A binder at this site on 3-ketodihydrosphingosine reductase from Bacteroides thetaiotaomicron faced a mixed chemical problem. A polar loop offered amide side chains and backbone groups that water could also satisfy, while nearby helices and loops set nonpolar residues among charges of both signs. A series of nanobody variants was ranked against this surface. All structures and outcomes below were computed from a structural model, and they remain plausible predictions that no experiment has checked.

Target sequence: MQPQIILITGASSGFGKITAQMLSEQGHIVYGTSRKPSENIGKVRMLVVDVTNSISVRQAVEQIISEQGRMDVLINNAGMGIGGALELATEEEVSMQMNTNFFGVVNMCKAVLPYMRKARRGKIINISSIGGVMGIPYQGFYSASKFAVEGYSEALALEVHPFHIKVCLVQPGDFNTGFTDNRNISELTGQNEDYADSFLRSLKIIEKEERNGCHPRKLGAAICKIVARKNPPFRTKVGPLVQVLFAKSKSWLPDNMMQYALRIFYAIR

Starting nanobody: QLQLVESGGGLVQAGGSMRLSCAASRNIDDYRTGWHRQAPGKQRELVAKIQYKVELYADSVKGRFTISRDNTKNTVYLQMNSLKVEDTAVYYCAAYSIREQEYYWGQGTQVTVSS

This is the structural model for those sequences.
Amino acid sequence: MQPQIILITGASSGFGKITAQMLSEQGHIVYGTSRKPSENIGKVRMLVVDVTNSISVRQAVEQIISEQGRMDVLINNAGMGIGGALELATEEEVSMQMNTNFFGVVNMCKAVLPYMRKARRGKIINISSIGGVMGIPYQGFYSASKFAVEGYSEALALEVHPFHIKVCLVQPGDFNTGFTDNRNISELTGQNEDYADSFLRSLKIIEKEERNGCHPRKLGAAICKIVARKNPPFRTKVGPLVQVLFAKSKSWLPDNMMQYALRIFYAIR
Amino acid sequence: QLQLVESGGGLVQAGGSMRLSCAASRNIDDYRTGWHRQAPGKQRELVAKIQYKVELYADSVKGRFTISRDNTKNTVYLQMNSLKVEDTAVYYCAAYSIREQEYYWGQGTQVTVSS
Repeated sequence: MQPQIILITGASSGFGKITAQMLSEQGHIVYGTSRKPSENIGKVRMLVVDVTNSISVRQAVEQIISEQGRMDVLINNAGMGIGGALELATEEEVSMQMNTNFFGVVNMCKAVLPYMRKARRGKIINISSIGGVMGIPYQGFYSASKFAVEGYSEALALEVHPFHIKVCLVQPGDFNTGFTDNRNISELTGQNEDYADSFLRSLKIIEKEERNGCHPRKLGAAICKIVARKNPPFRTKVGPLVQVLFAKSKSWLPDNMMQYALRIFYAIR
Repeated sequence: QLQLVESGGGLVQAGGSMRLSCAASRNIDDYRTGWHRQAPGKQRELVAKIQYKVELYADSVKGRFTISRDNTKNTVYLQMNSLKVEDTAVYYCAAYSIREQEYYWGQGTQVTVSS
């Protein structure tokens, strides 16, 4: 396997940390990002990057190019979620999710693509979600941001095809990571008499499924395989088998059946 | 810089109760706050968290532990009842700011449950 120069965002904890370590163990030169100063994780070189700040992003990419001469793989993994009703989300709560999960991907791609295009080679792996192909109640802006990544990635893959750049989406189901522990709660939803009980019931289900989800190394292994393949699939779903099959079945089922199943699963009356 | 100071740890017999306190150096109204613990030889794990009055608990402590917060005192509490030897660990107060995307941690307080 030839060593690749890899940049992965959101690498200080959870899935990103494990994936960065696994890629480094395979002999790749791996840079990871975090918003705050962080010690290197083994051989993984940690950079301070705010994906929502285009200047921060460009400076980090320029540093990697200065040190390595090229960029082979970008993994857009940084993300965050705020649980709550869509109606009650504050402007700041909406902006934080969209800016980190979607515009952060845009910023990273814009910074890296000129180098990949000039080199006529590169691979961009965008971490989406099962929640990016179906709207999840009380995670609606998280889902919306991941739907945006899906549409962006489809268009980008077509545009960069002549430059021999591969664009891939990875759609995780539930994993036992720090995401559950790091989920924030919207300010207003738990205090609203019409939403609060439904919200709390759905939230408990969401967090239980995440705690009982797959080990993050399973998702890391899928990423390592995509990095190694010359022609990886455009979309890869990874997670509990039932969730993967349910997500694959969405295109075959009427919308009202899908909505009914989701209402039952998330305990929405 | 937000500073967190735990207090209330110590030795307690199995079946007993204990209350941990975590004093914050400034307003924590918009923070996600909680308690984590680390037993010898184990990784740090979430025990309980609270944000905007929404409380969430690890399965191992549900029904026995209660998290609460007094925003006028900038203090987070963990009431631990029906303590088991397995609850022996260093307990850490944590606060997370969504705006800064940064965790703040206390120094930890030892809780030892004897049989």

Numbering is sequential along each chain and follows no antibody scheme. At the start, the binder's R32, Q51, Y52 and Y96 lay along the target stretch from D181 to E187, its L56 rested on the helix bearing target L203, and its I98 met target M80, I82 and M96. Each design was made from the best one so far, the baseline, and compared with it.

The first design combined Y52I and Y96W and was far inferior by the score. In CDR2, Y52 had rested against target S186 and E187, and in CDR3, Y96 against target N184. The variant could not be placed reliably, and neither substitution could be blamed alone.

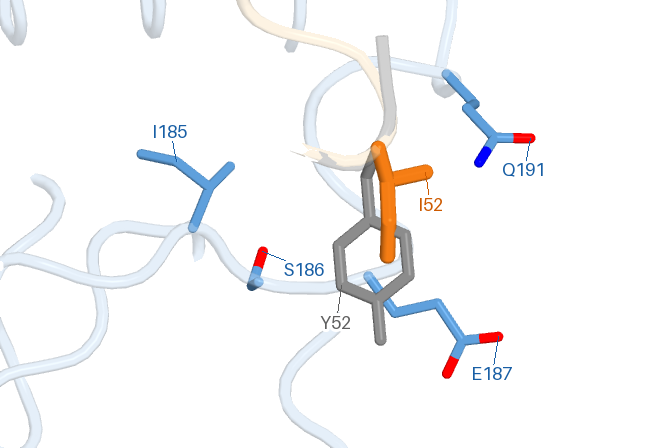
Y52I laid onto the earlier pose near target I185, S186 and E187, with the old side chain gray, the new one orange and target residues blue. Here and below, any dashes link polar atoms that lie close in one sampled model; the description keeps to bonds found in a majority of the models.

Y52H left the score about level. Histidine kept the contacts with target S186 and E187, which suggested that a smaller flat ring could serve here. The baseline retained tyrosine.

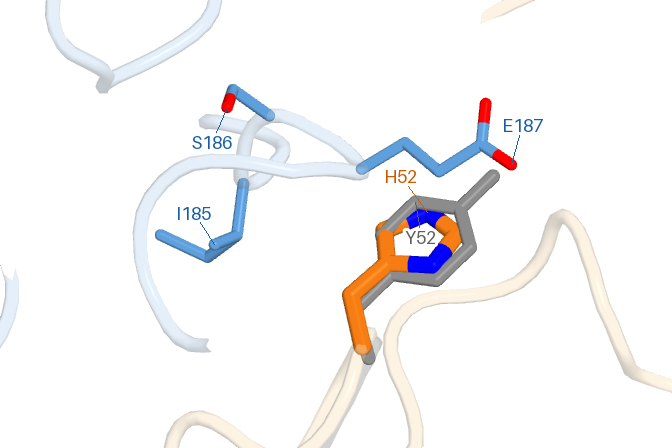
Y52H beside target I185, S186 and E187.

With E55A and Y103K, the nanobody was superior by the score and became the baseline. In CDR2, E55 had lacked a steady partner, and alanine only grazed target L200. In CDR3, lysine replaced a hydrogen bond to target N182 with a glancing contact. These contacts did not explain the gain, which belonged to the pair.

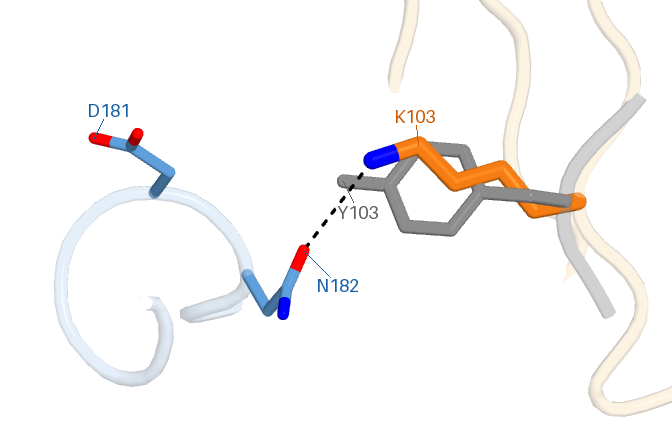
Y103K near target D181 and N182.

L56I proved inferior by the score and was dropped. This CDR2 leucine had leaned on target L203, whereas its isomer yielded no dependable pose. With size and hydrophobicity nearly unchanged, branching next to the backbone was the likely difficulty.

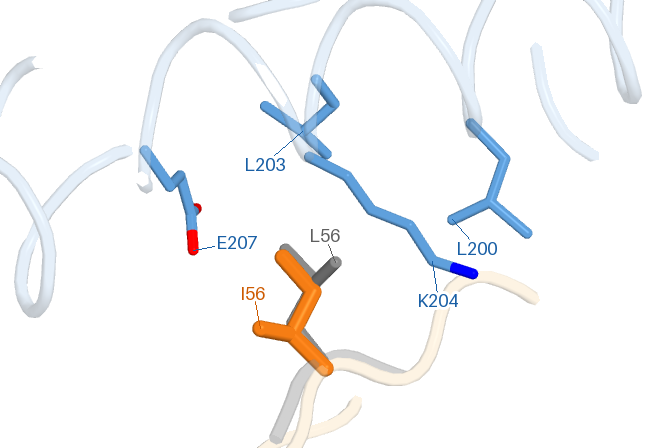
L56I facing target L200, L203, K204 and E207.

Pairing L56V with E102D gave a far inferior score. The original residues had touched target L203 and K36, respectively, and no convincing complex emerged once both were shortened. Valine shares isoleucine's early branch, but its effect could not be separated from that of the aspartate.

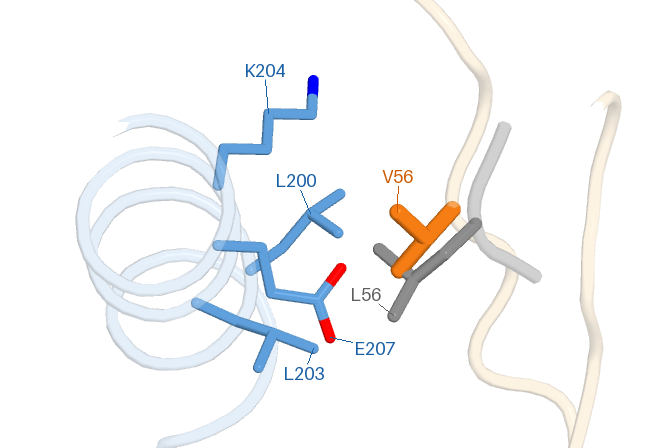
L56V facing target L200, L203, K204 and E207.

The R32K design was inferior by the score, so arginine stayed. From CDR1, R32 had hydrogen-bonded to target N182 and N184, while the lysine variant had no well-defined placement. Positive charge alone was evidently not what this polar stretch recognized.

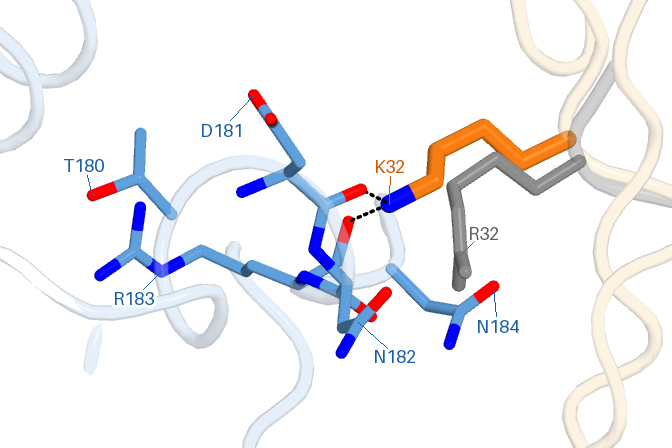
R32K alongside target residues T180 to N184.

D29Y was superior by the score and was carried forward. Aspartate at this CDR1 position had made no lasting contact, but tyrosine lay against target E187 and hydrogen-bonded to it. A neutral donor with longer reach probably suited that carboxylate better than another acid did. The binder's K53 also met target Q191, although its D30 came near the like charge of target E187.

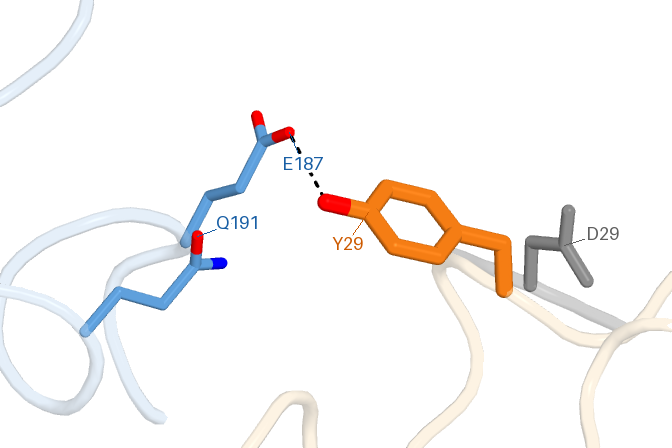
D29Y near target E187 and Q191.

Y52D together with L56I was far inferior by the score. Y52 had covered target I185, S186 and E187, and L56 had met target L203, but the variant's pose was uncertain. L56I had already been harmful alone, and exchanging a ring for an acid beside target E187 plausibly added to the cost.

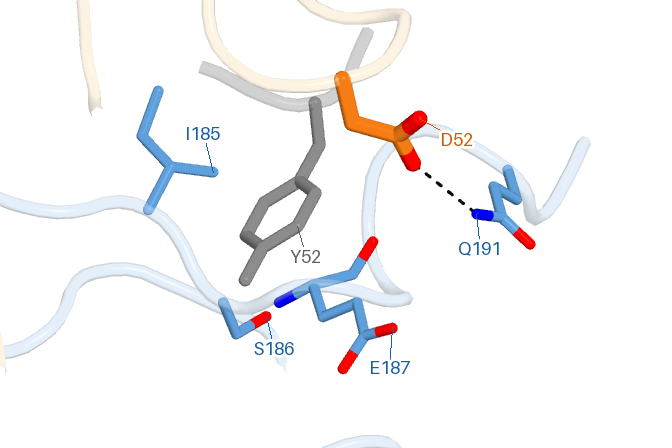
Y52D near target I185, S186, E187 and Q191.

I98M was roughly equivalent to the baseline by the score and was not adopted. Methionine reached the same target residues, M80, I82, M96 and N184, so this largely nonpolar patch appeared to accept more than one hydrophobic shape.

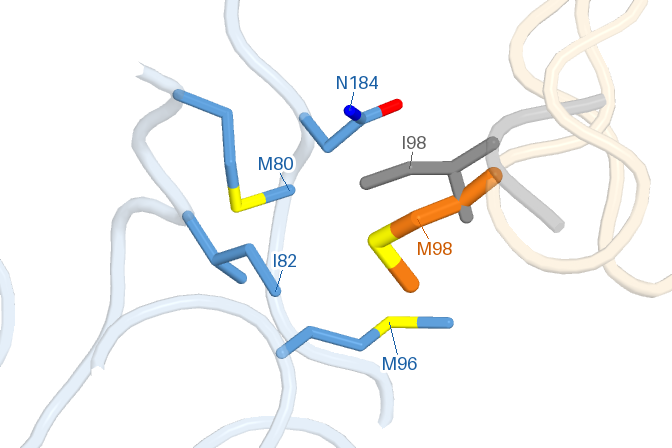
I98M among target M80, I82, M96 and N184.

E100Q made no appreciable difference to the score, and glutamate remained. A backbone hydrogen bond from this CDR3 residue to target K36 faded to a marginal contact, implying that neither that bond nor the charge contributed much in this baseline.

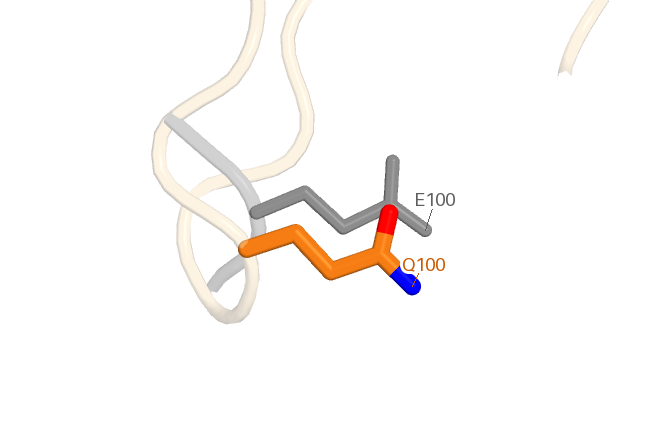
E100Q, with no target residue close enough to be drawn.

By the score, I98Q was inferior, and it was set aside. Glutamine still touched target M80 and N184 but lost target I82 and M96. Since the similarly sized methionine had been tolerated, the likely cause was a polar amide in nonpolar surroundings.

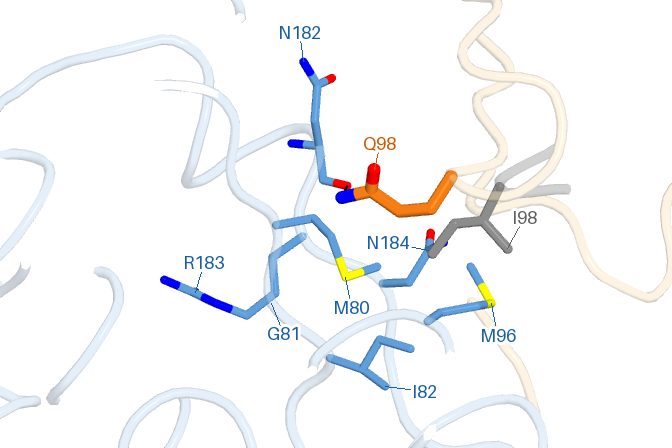
I98Q among target M80, I82, M96 and N184.

The design carrying R32T, S97D and R99K was superior by the score, and all three entered the baseline. T32 gave up arginine's bonds to target N182 but hydrogen-bonded to target N184 and the backbone of target R183. Position 97 had no steady partner before or after. K99 preserved the salt bridge to target E92, touched target M96 and bonded through its backbone to target R35. Other contacts shifted too, with the binder's Y96 meeting target N182 and its I98 leaving target I82, and no single substitution could be credited.

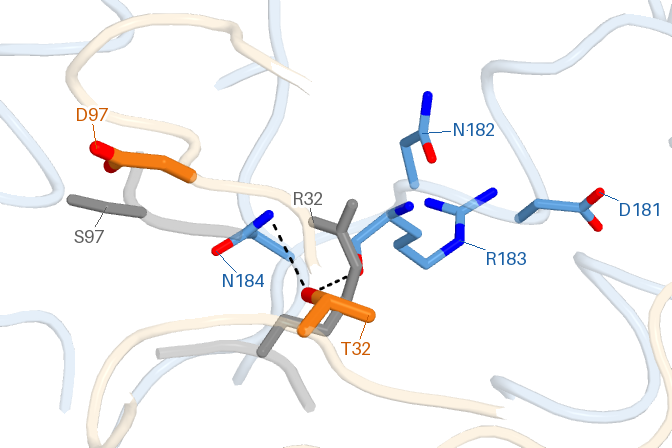
R32T and S97D with target D181, N182, R183 and N184.

Y52G produced a design far inferior by the score. Removing the side chain that had spanned target I185, S186 and E187 left no trustworthy pose. Given the tolerance for histidine, this argued for a ring against the loop, although glycine's flexibility may also have unsettled CDR2.

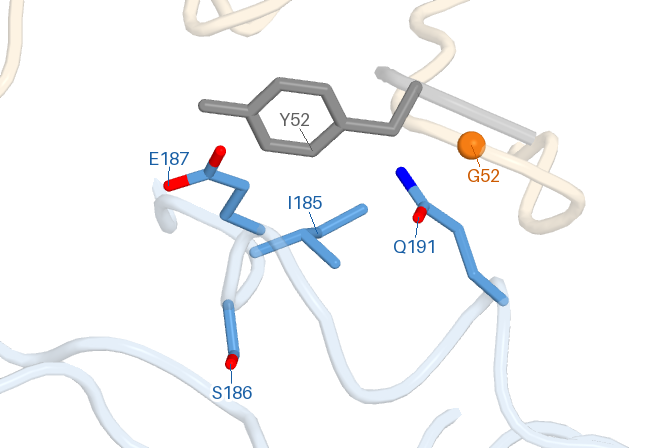
Y52G near target I185, S186, E187 and Q191.

The reversal Y29D was inferior by the score, and tyrosine was kept. Aspartate lost both the hydrogen bond and the packing against target E187, supporting the value of this pairing in a second sequence background.

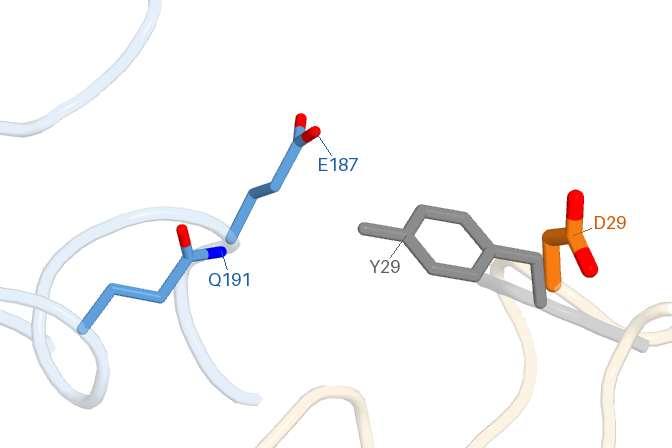
Y29D near target E187 and Q191.

T32L made the design superior by the score and set a new baseline. Leucine surrendered threonine's hydrogen bonds to target R183 and N184 and settled against target N182. Meanwhile the binder's I98 regained target I82, and its E100 formed a salt bridge and a backbone hydrogen bond with target R35. Steric fit at position 32, and its influence on CDR3, may have mattered more than hydrogen bonds, which must repay the cost of displacing water.

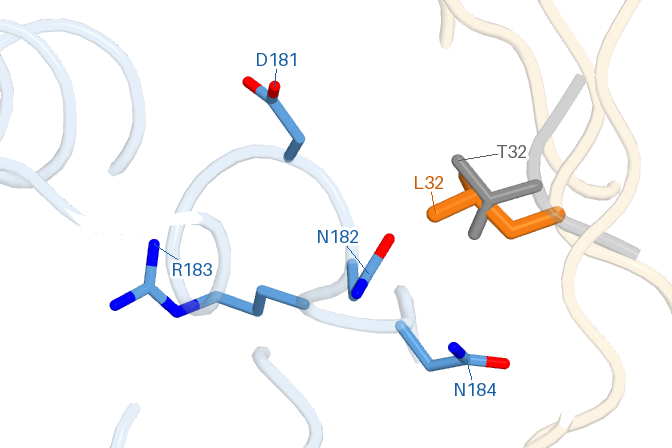
T32L beside target D181, N182, R183 and N184.

Y96T was inferior to that baseline by the score. Tyrosine had pressed against target N182, which threonine scarcely reached, presumably because it was too short to cover the same surface.

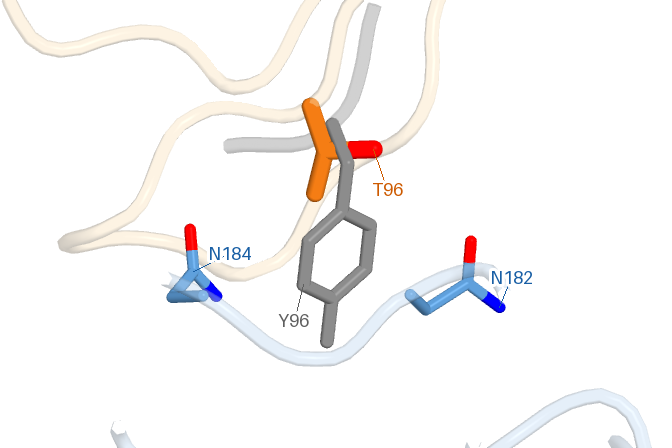
Y96T near target N182 and N184.

The best design overall was the one that introduced T32L, and it was far superior to the start by the score, with a confidently predicted interface. Relative to the start, it carried D29Y, R32L, E55A, S97D, R99K and Y103K.

Final nanobody: QLQLVESGGGLVQAGGSMRLSCAASRNIYDYLTGWHRQAPGKQRELVAKIQYKVALYADSVKGRFTISRDNTKNTVYLQMNSLKVEDTAVYYCAAYDIKEQEKYWGQGTQVTVSS

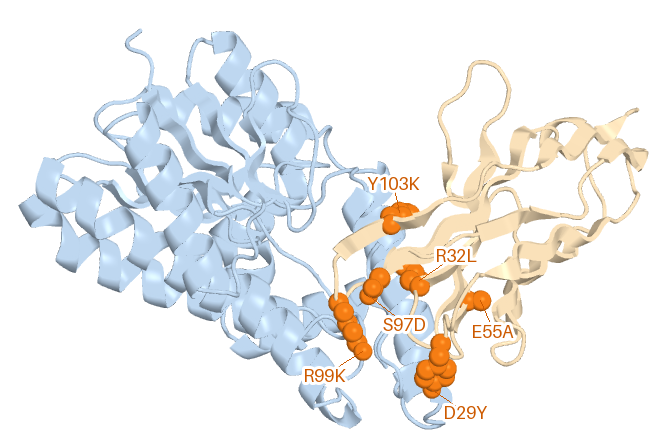
The final complex, with the target pale blue, the binder pale orange and the side chains that differ from the start as orange spheres.

Taken together, the predictions favored a binder that covered the target's polar stretch with substantial, mostly uncharged side chains. These were a tyrosine at binder position 29 bonded to target E187, a tyrosine or histidine ring at 52 over target S186 and E187, and leucine at 32 with tyrosine at 96 against target N182. They also favored leucine at binder position 56 against target L203, and a nonpolar isoleucine or methionine at 98 among target M80, I82 and M96. Modelled salt bridges joined the binder's K49 and K99 to target E207 and E92, and its Q51 hydrogen-bonded to the loop, although none of these interactions was tested in isolation. The predictions disfavored stripping the rings from binder positions 52 and 96, branching next to the backbone at 56, a polar amide at 98, lysine at 32 and aspartate at 29.